Editing a nanobody against a Diaphorina citri tetratricopeptide repeat protein

The target is tetratricopeptide repeat protein 12-like isoform X2 from Diaphorina citri, possibly a single domain of it: MMYDFMRSVEIDAMRRFEERKARQDIADHFKANGNKAFQSGQYEAALVQYDKAIEQVRDSPVLYTNRALTLLHLQLYDPVLPDCDKALRLDEDNMKAHLYKARAMHNLGQREEAKEYIRELVEKYPTRRKLVENYTQAFEQE

The starting nanobody, numbered sequentially like the target, is: DVQLQESGGGLVQAGGSLRLSCAASGSGGKIHGMGWWRQAPGKEREFVARITNRGITKLADSVKGRFTISIDSAENTLALQMNRLKPEDTAVYYCFAILDRTYWGQGTQVTVSS

Predicted starting complex, target first:
């Protein structure tokens, strides 16, 4: 009785692990395709592939930041914000997500909000000041 | 979910014009952008044009100066005006819309004869 229960729990745990591994493998395939398309400047194709990767795996910050950057290249700024927010819920220190969010806010006309966000970012991550300043300088003309 | 219905495809002589339309319907939330891809027989799909809900457009180099993209945001209707058509423009044209993910239409055939 006790051994049968414990074996059933172990079998269920192994099944869930294998199912997650399978979804991760599928997501990695779509991510790789998205990366190839992105590197070729085919941002609409990259977006499709990252969408498919996220459908399989919803807890990878890198998939959301990859999609956010793709959306920035497409000049689709509104949906950048929820992708960055998702990445930050998964990893609050994700600098790409922070910078992409500020860039989207800037391009949406939320200039004062973007400035305050950047100021707070430098204050929280002072060792990243140069990175933040360089990226901000690159997009402030947008 | 959002449904996309393309129309306006057909057969046209080289040098002629066609206007494609794509109507979006359903309960999918805010449409952030729409556009067109095409796929010629035996070739990979390629980007044609997109427009954002803020009116920002992008066209593929192969169609710049010949194609114009527009959207009526009140009716969620996308249009692609195709002028000075060439045989190499022959393809199935797919409408896409970007919301929480990318949605695709069924495609409409454009055939440009010499």

All structures and outcomes here are computed, and none is measured by experiment.

The first round changes the binder's Arg54 to Tyr and Ile56 to Ser, and predicted affinity is lower than for the starting design. Both sit in CDR2, where Arg54 rests against target Leu108 and Ile56 grazes target Gln75. The variant cannot be placed reliably, so we cannot tell which edit is responsible. The starting design remains the running best.

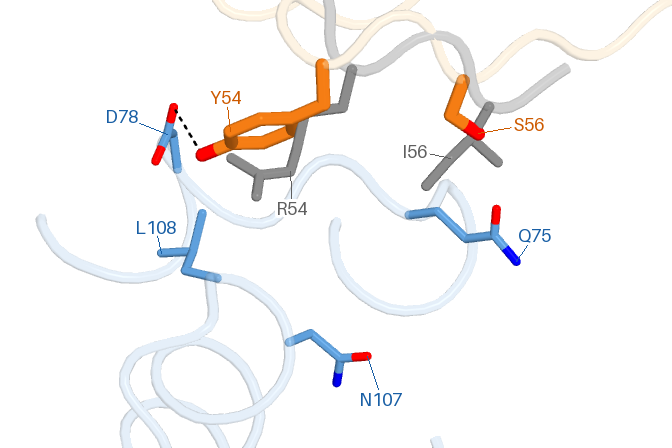
Arg54 to Tyr and Ile56 to Ser near target Gln75, Asp78 and Leu108, with old side chains gray, new ones orange and target residues blue. In every panel, a dashed line is a polar contact in that particular model; the text follows the consensus of the predictions, so the two can differ.

Next, Lys30 to Met with Arg54 to Tyr appears detrimental to binding in the prediction. Lys30, in CDR1, forms a salt bridge with target Asp78 that neutral methionine cannot make. The placement is again uncertain. Tyr54 is common to both setbacks, though it never appears alone.

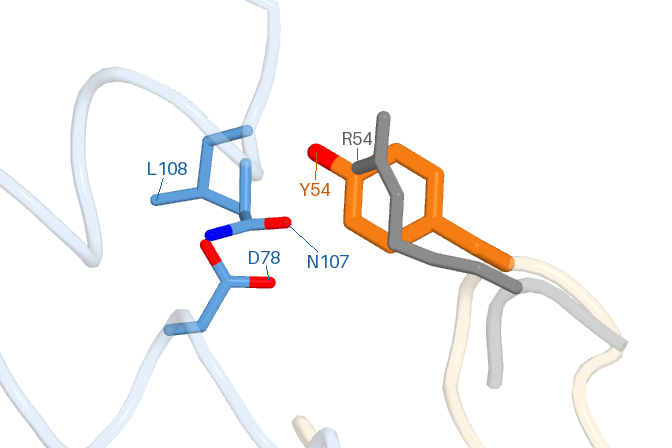
Arg54 to Tyr beside target Asp78, Asn107 and Leu108.

In the variant with Arg50 to Leu and Arg101 to His, the modelled bond with the target is weaker than in the running best. Arg50, in CDR2, pairs with target Glu44, lies against target Leu74 and hydrogen bonds to its backbone. Arg101, in CDR3, pairs with target Glu55. No dependable complex emerges, plausibly because two charges facing acidic residues go at once.

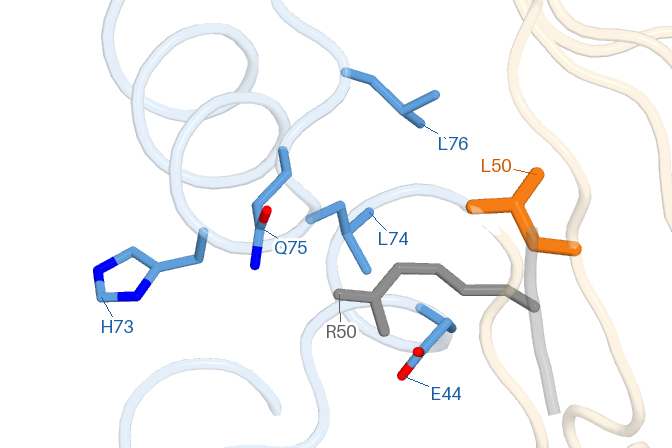
Arg50 to Leu near target Glu44, Leu74 and Gln75.

With Arg50 to Lys and Thr102 to Val, binding is expected to decrease relative to the running best. Lysine keeps the charge but lacks arginine's broad hydrogen-bonding head. Thr102, in CDR3, touches target Val48 and hydrogen bonds to target Asp51 through both backbone and side chain, and valine has no hydroxyl to offer. The pose is unresolved, and either edit could be the cause.

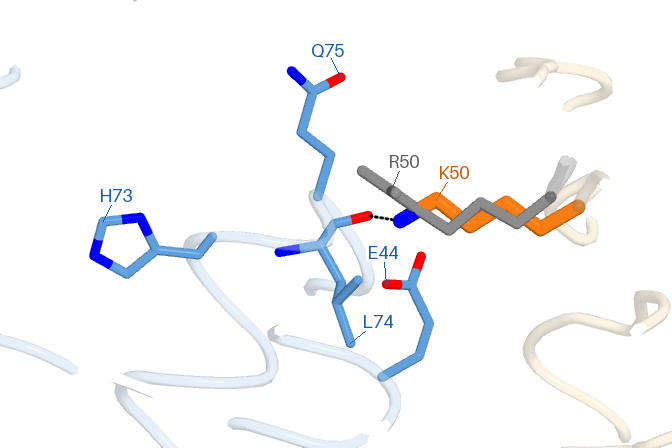
Arg50 to Lys near target Glu44, His73 and Leu74.

With His32 to Arg, the binder is predicted to grip the target less well. This CDR1 histidine lies against target Asp78 and Pro79. Arginine might seem a natural partner for the aspartate, but the variant finds no settled position, suggesting that a ring suits this spot better than a flexible charged chain.

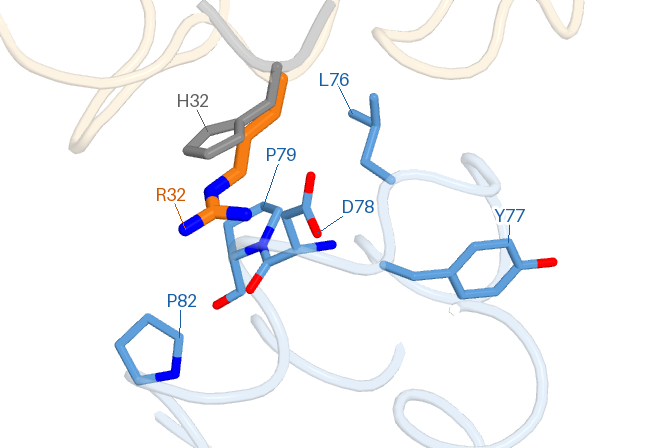
His32 to Arg, laid onto the earlier design's pose, beside target Asp78 and Pro79.

The binder bearing Lys30 to Arg and Arg101 to Lys is expected to engage the target about as tightly as the running best does. Arg30 makes no lasting contact, and Lys101 only brushes target Asp51, Glu55 and Arg67. Both salt bridges fade at little apparent cost, although both charges remain. The starting design stays the running best.

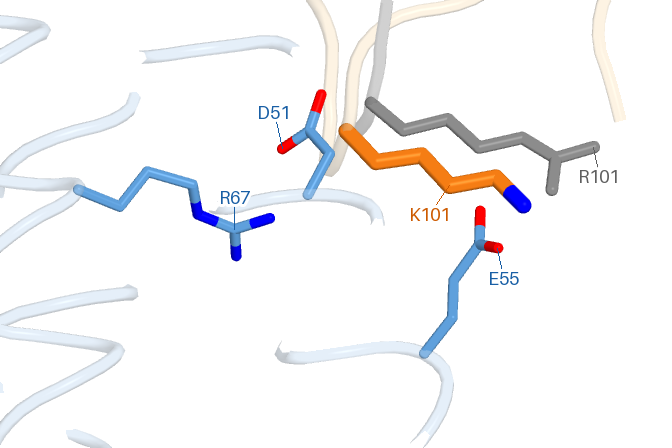
Arg101 to Lys near target Asp51, Glu55 and Arg67.

For Thr102 to Gly, predicted affinity is higher than for the running best. Glycine gives up the side-chain contacts with target Val48 and Asp51 but keeps the backbone hydrogen bond to Asp51. In the binder's framework, Phe96 now meets target Glu44 and Val48, and Trp37 reaches target Gln42, while Phe47 leaves Glu44. Removing the branched side chain may let the nanobody settle differently. Gly102 is carried forward.

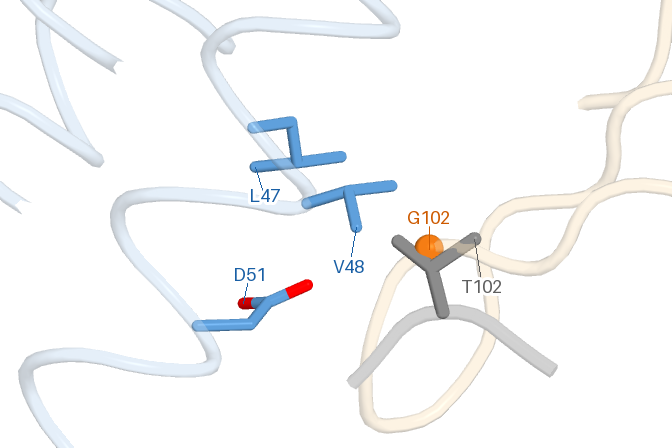
Thr102 to Gly beside target Leu47, Val48 and Asp51.

Arg101 to Asn appears strongly detrimental to modelled binding. In the running best, Arg101 lies against target Asp51 and pairs with target Glu55, whereas the variant has no reliable placement. Since lysine was tolerated earlier, a long, positive side chain near these acids may matter more than one particular salt bridge.

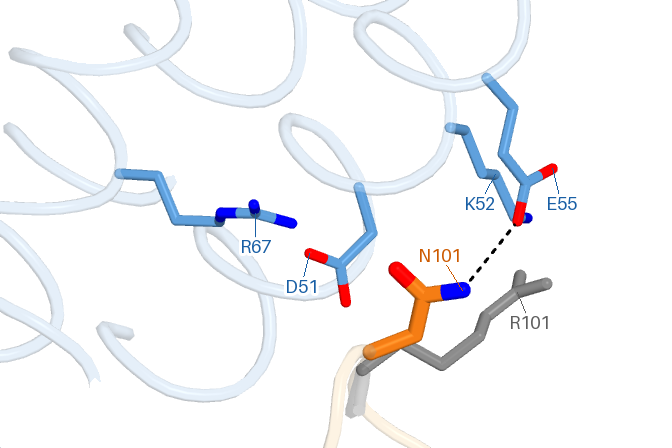
Arg101 to Asn near target Asp51, Glu55 and Arg67.

In the Arg50 to His variant, the predicted bond with the target is far weaker than in the running best, and the pose is uncertain. Histidine is short and mostly neutral, so it probably cannot both pair with target Glu44 and cover target Leu74. This single edit points to Arg50 itself as an anchor.

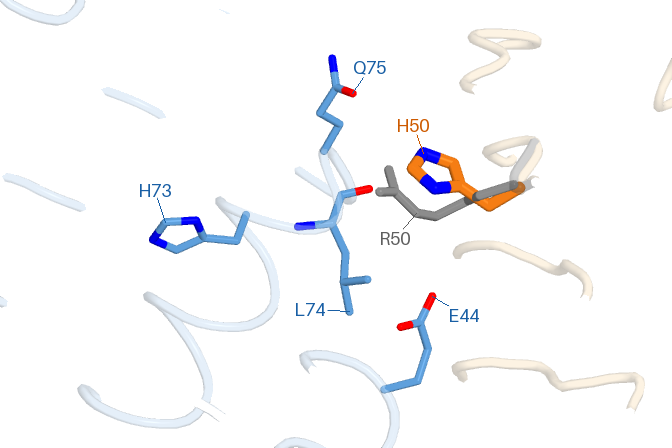
Arg50 to His, laid onto the earlier design's pose, near target Glu44 and Leu74.

With Asp100 to Tyr, binding is expected to fall sharply relative to the running best. This CDR3 aspartate only skims target Arg67, so its contacts do not explain why the variant lacks a credible pose. A bulky ring might disturb the loop's shape.

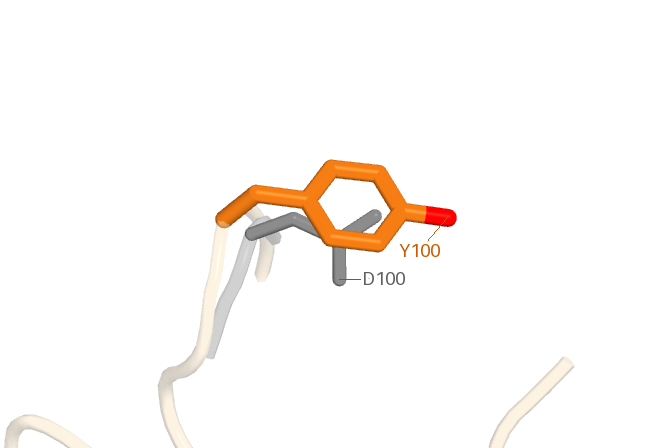
Asp100 to Tyr, with no target residue close enough to be drawn.

With His32 to Tyr and Gly102 to Leu, the binder is predicted to grip the target far better. His32 touches only target Pro79 in the running best, while Tyr32 covers Asp78 as well. Leu102 keeps the backbone bond to target Asp51 and adds packing against Leu47, Val48 and Asp51, a largely nonpolar helical patch that suits leucine. Binder Trp37 trades target Gln42 for Ala45 and Val48, and binder Phe47 replaces Phe96 against target Glu44. The salt bridge from binder Lys30 to target Asp78 disappears. The two edits share the credit, and both enter the running best.

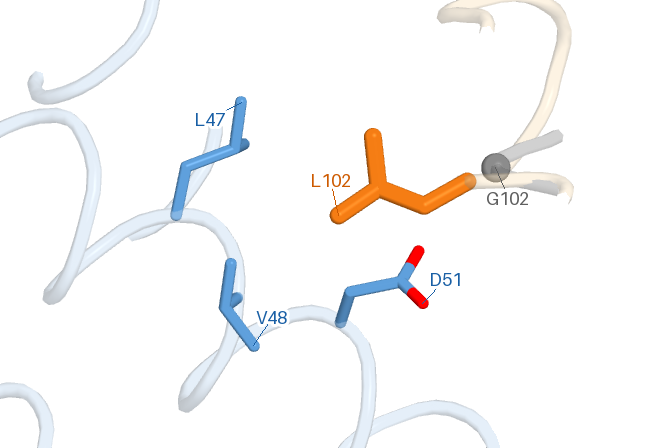
Gly102 to Leu, with the old binder laid onto the new pose, beside target Leu47, Val48 and Asp51.

The binder bearing Arg54 to Ser and Leu102 to Met is expected to engage the target much less tightly than the running best does. Arg54 now supplies the salt bridge to target Asp78, which serine cannot, and flexible methionine may fit target Leu47 and Val48 less snugly. The complex is poorly defined, and the two effects cannot be separated.

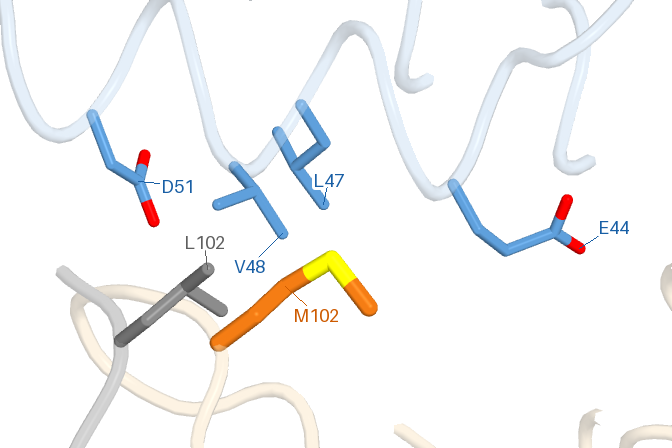
Leu102 to Met near target Leu47, Val48 and Asp51.

For Arg54 to Asp with Ile56 to Val, predicted affinity is lower than for the running best. Neither new residue keeps a persistent contact. Ile56 was only grazing target Gln75, so the likelier cause is trading the salt bridge to target Asp78 for a like charge, though the edits come together.

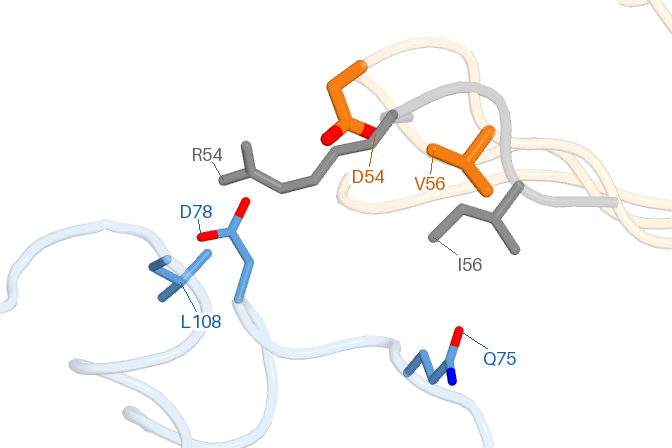
Arg54 to Asp and Ile56 to Val near target Gln75, Asp78 and Leu108.

Tyr32 to Asp with Thr52 to Arg appears highly detrimental to predicted binding, and no trustworthy pose results. The first edit replaces the ring over target Asp78 and Pro79 with an acid. The second puts a long, charged chain where a compact CDR2 threonine meets target Leu76. Either could be enough.

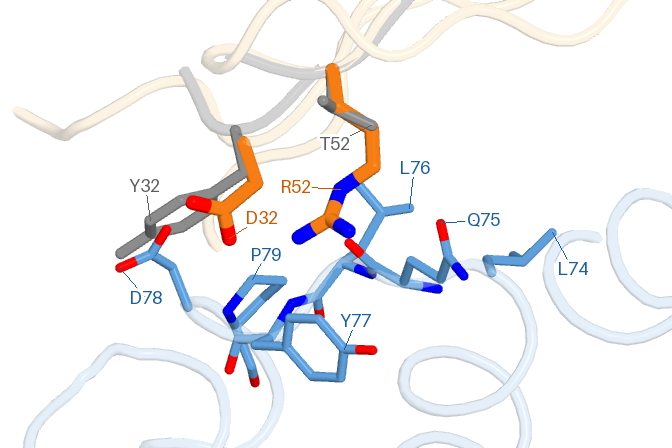
Tyr32 to Asp and Thr52 to Arg, laid onto the earlier design's pose, near target Leu76, Asp78 and Pro79.

In the Leu102 to Ala variant, the computed bond with the target is far weaker than in the running best, with no secure placement. A methyl group probably cannot replace leucine's packing on target Leu47, Val48 and Asp51. Size is not the whole story, since glycine outdid threonine earlier, but this version of the interface seems to depend on the leucine.

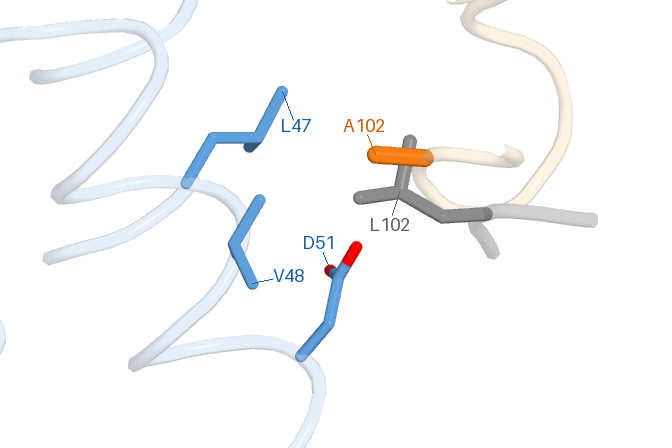
Leu102 to Ala beside target Leu47, Val48 and Asp51.

With Ile98 to Phe and Asp100 to Asn, both in CDR3, binding is expected to increase relative to the running best. Ile98 touches only target Leu76 at this stage, whereas Phe98 leaves it and spans target Leu47, Arg67, Leu71 and Pro79. Asn100 keeps the backbone hydrogen bond that Asp100 now makes to Arg67. The ring's wider packing is the more visible change, but neither edit is isolated. Both are kept.

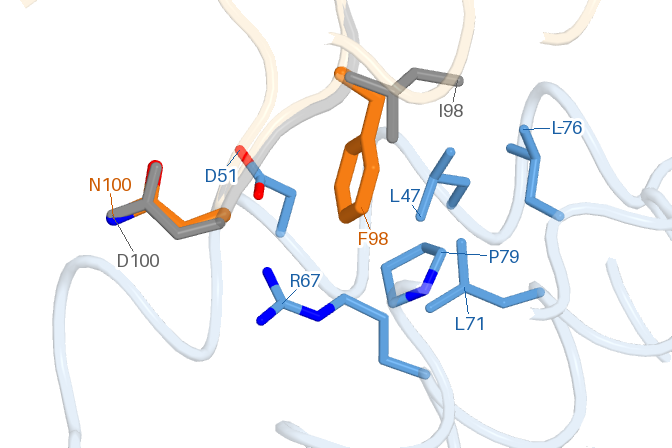
Ile98 to Phe and Asp100 to Asn near target Leu47, Arg67, Leu71, Leu76 and Pro79.

This is the best design overall, carrying His32 to Tyr, Ile98 to Phe, Asp100 to Asn and Thr102 to Leu. It is predicted to bind far better than the start, with a confidently modelled interface. Its sequence is: DVQLQESGGGLVQAGGSLRLSCAASGSGGKIYGMGWWRQAPGKEREFVARITNRGITKLADSVKGRFTISIDSAENTLALQMNRLKPEDTAVYYCFAFLNRLYWGQGTQVTVSS

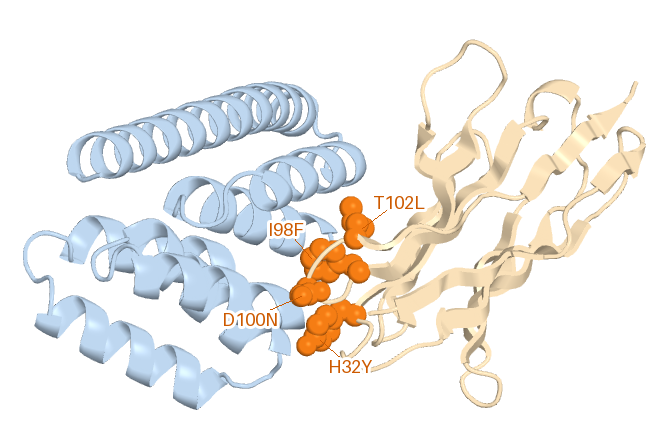
The whole final complex, with the target pale blue, the binder pale orange and side chains that differ from the start as orange spheres.

For this target, the predictions favor a nonpolar core edged by positive charges. In the binder's CDR3, they favor leucine at 102 over target Leu47 and Val48, phenylalanine at 98 reaching target Leu71 and Pro79, and backbone hydrogen bonds from 100 and 102 to target Arg67 and Asp51. Framework Trp37, Phe47 and Trp104, never edited, cover the helix from target Glu44 to Val48. Tyrosine suits binder position 32 over target Asp78 and Pro79, while binder Thr52 and Ile56 meet the target's loop at Leu76 and Gln75.

Arginine is favored at binder positions 50 and 54, facing target Glu44 and Asp78. A positive residue also looks worth keeping at 101, although it makes no steady contact in the final model, while the salt bridge from Lys30 seems dispensable. The predictions argue against replacing Arg50 or Arg54, placing a charge at 32, putting a bulky ring at 100 or trimming Leu102 to alanine.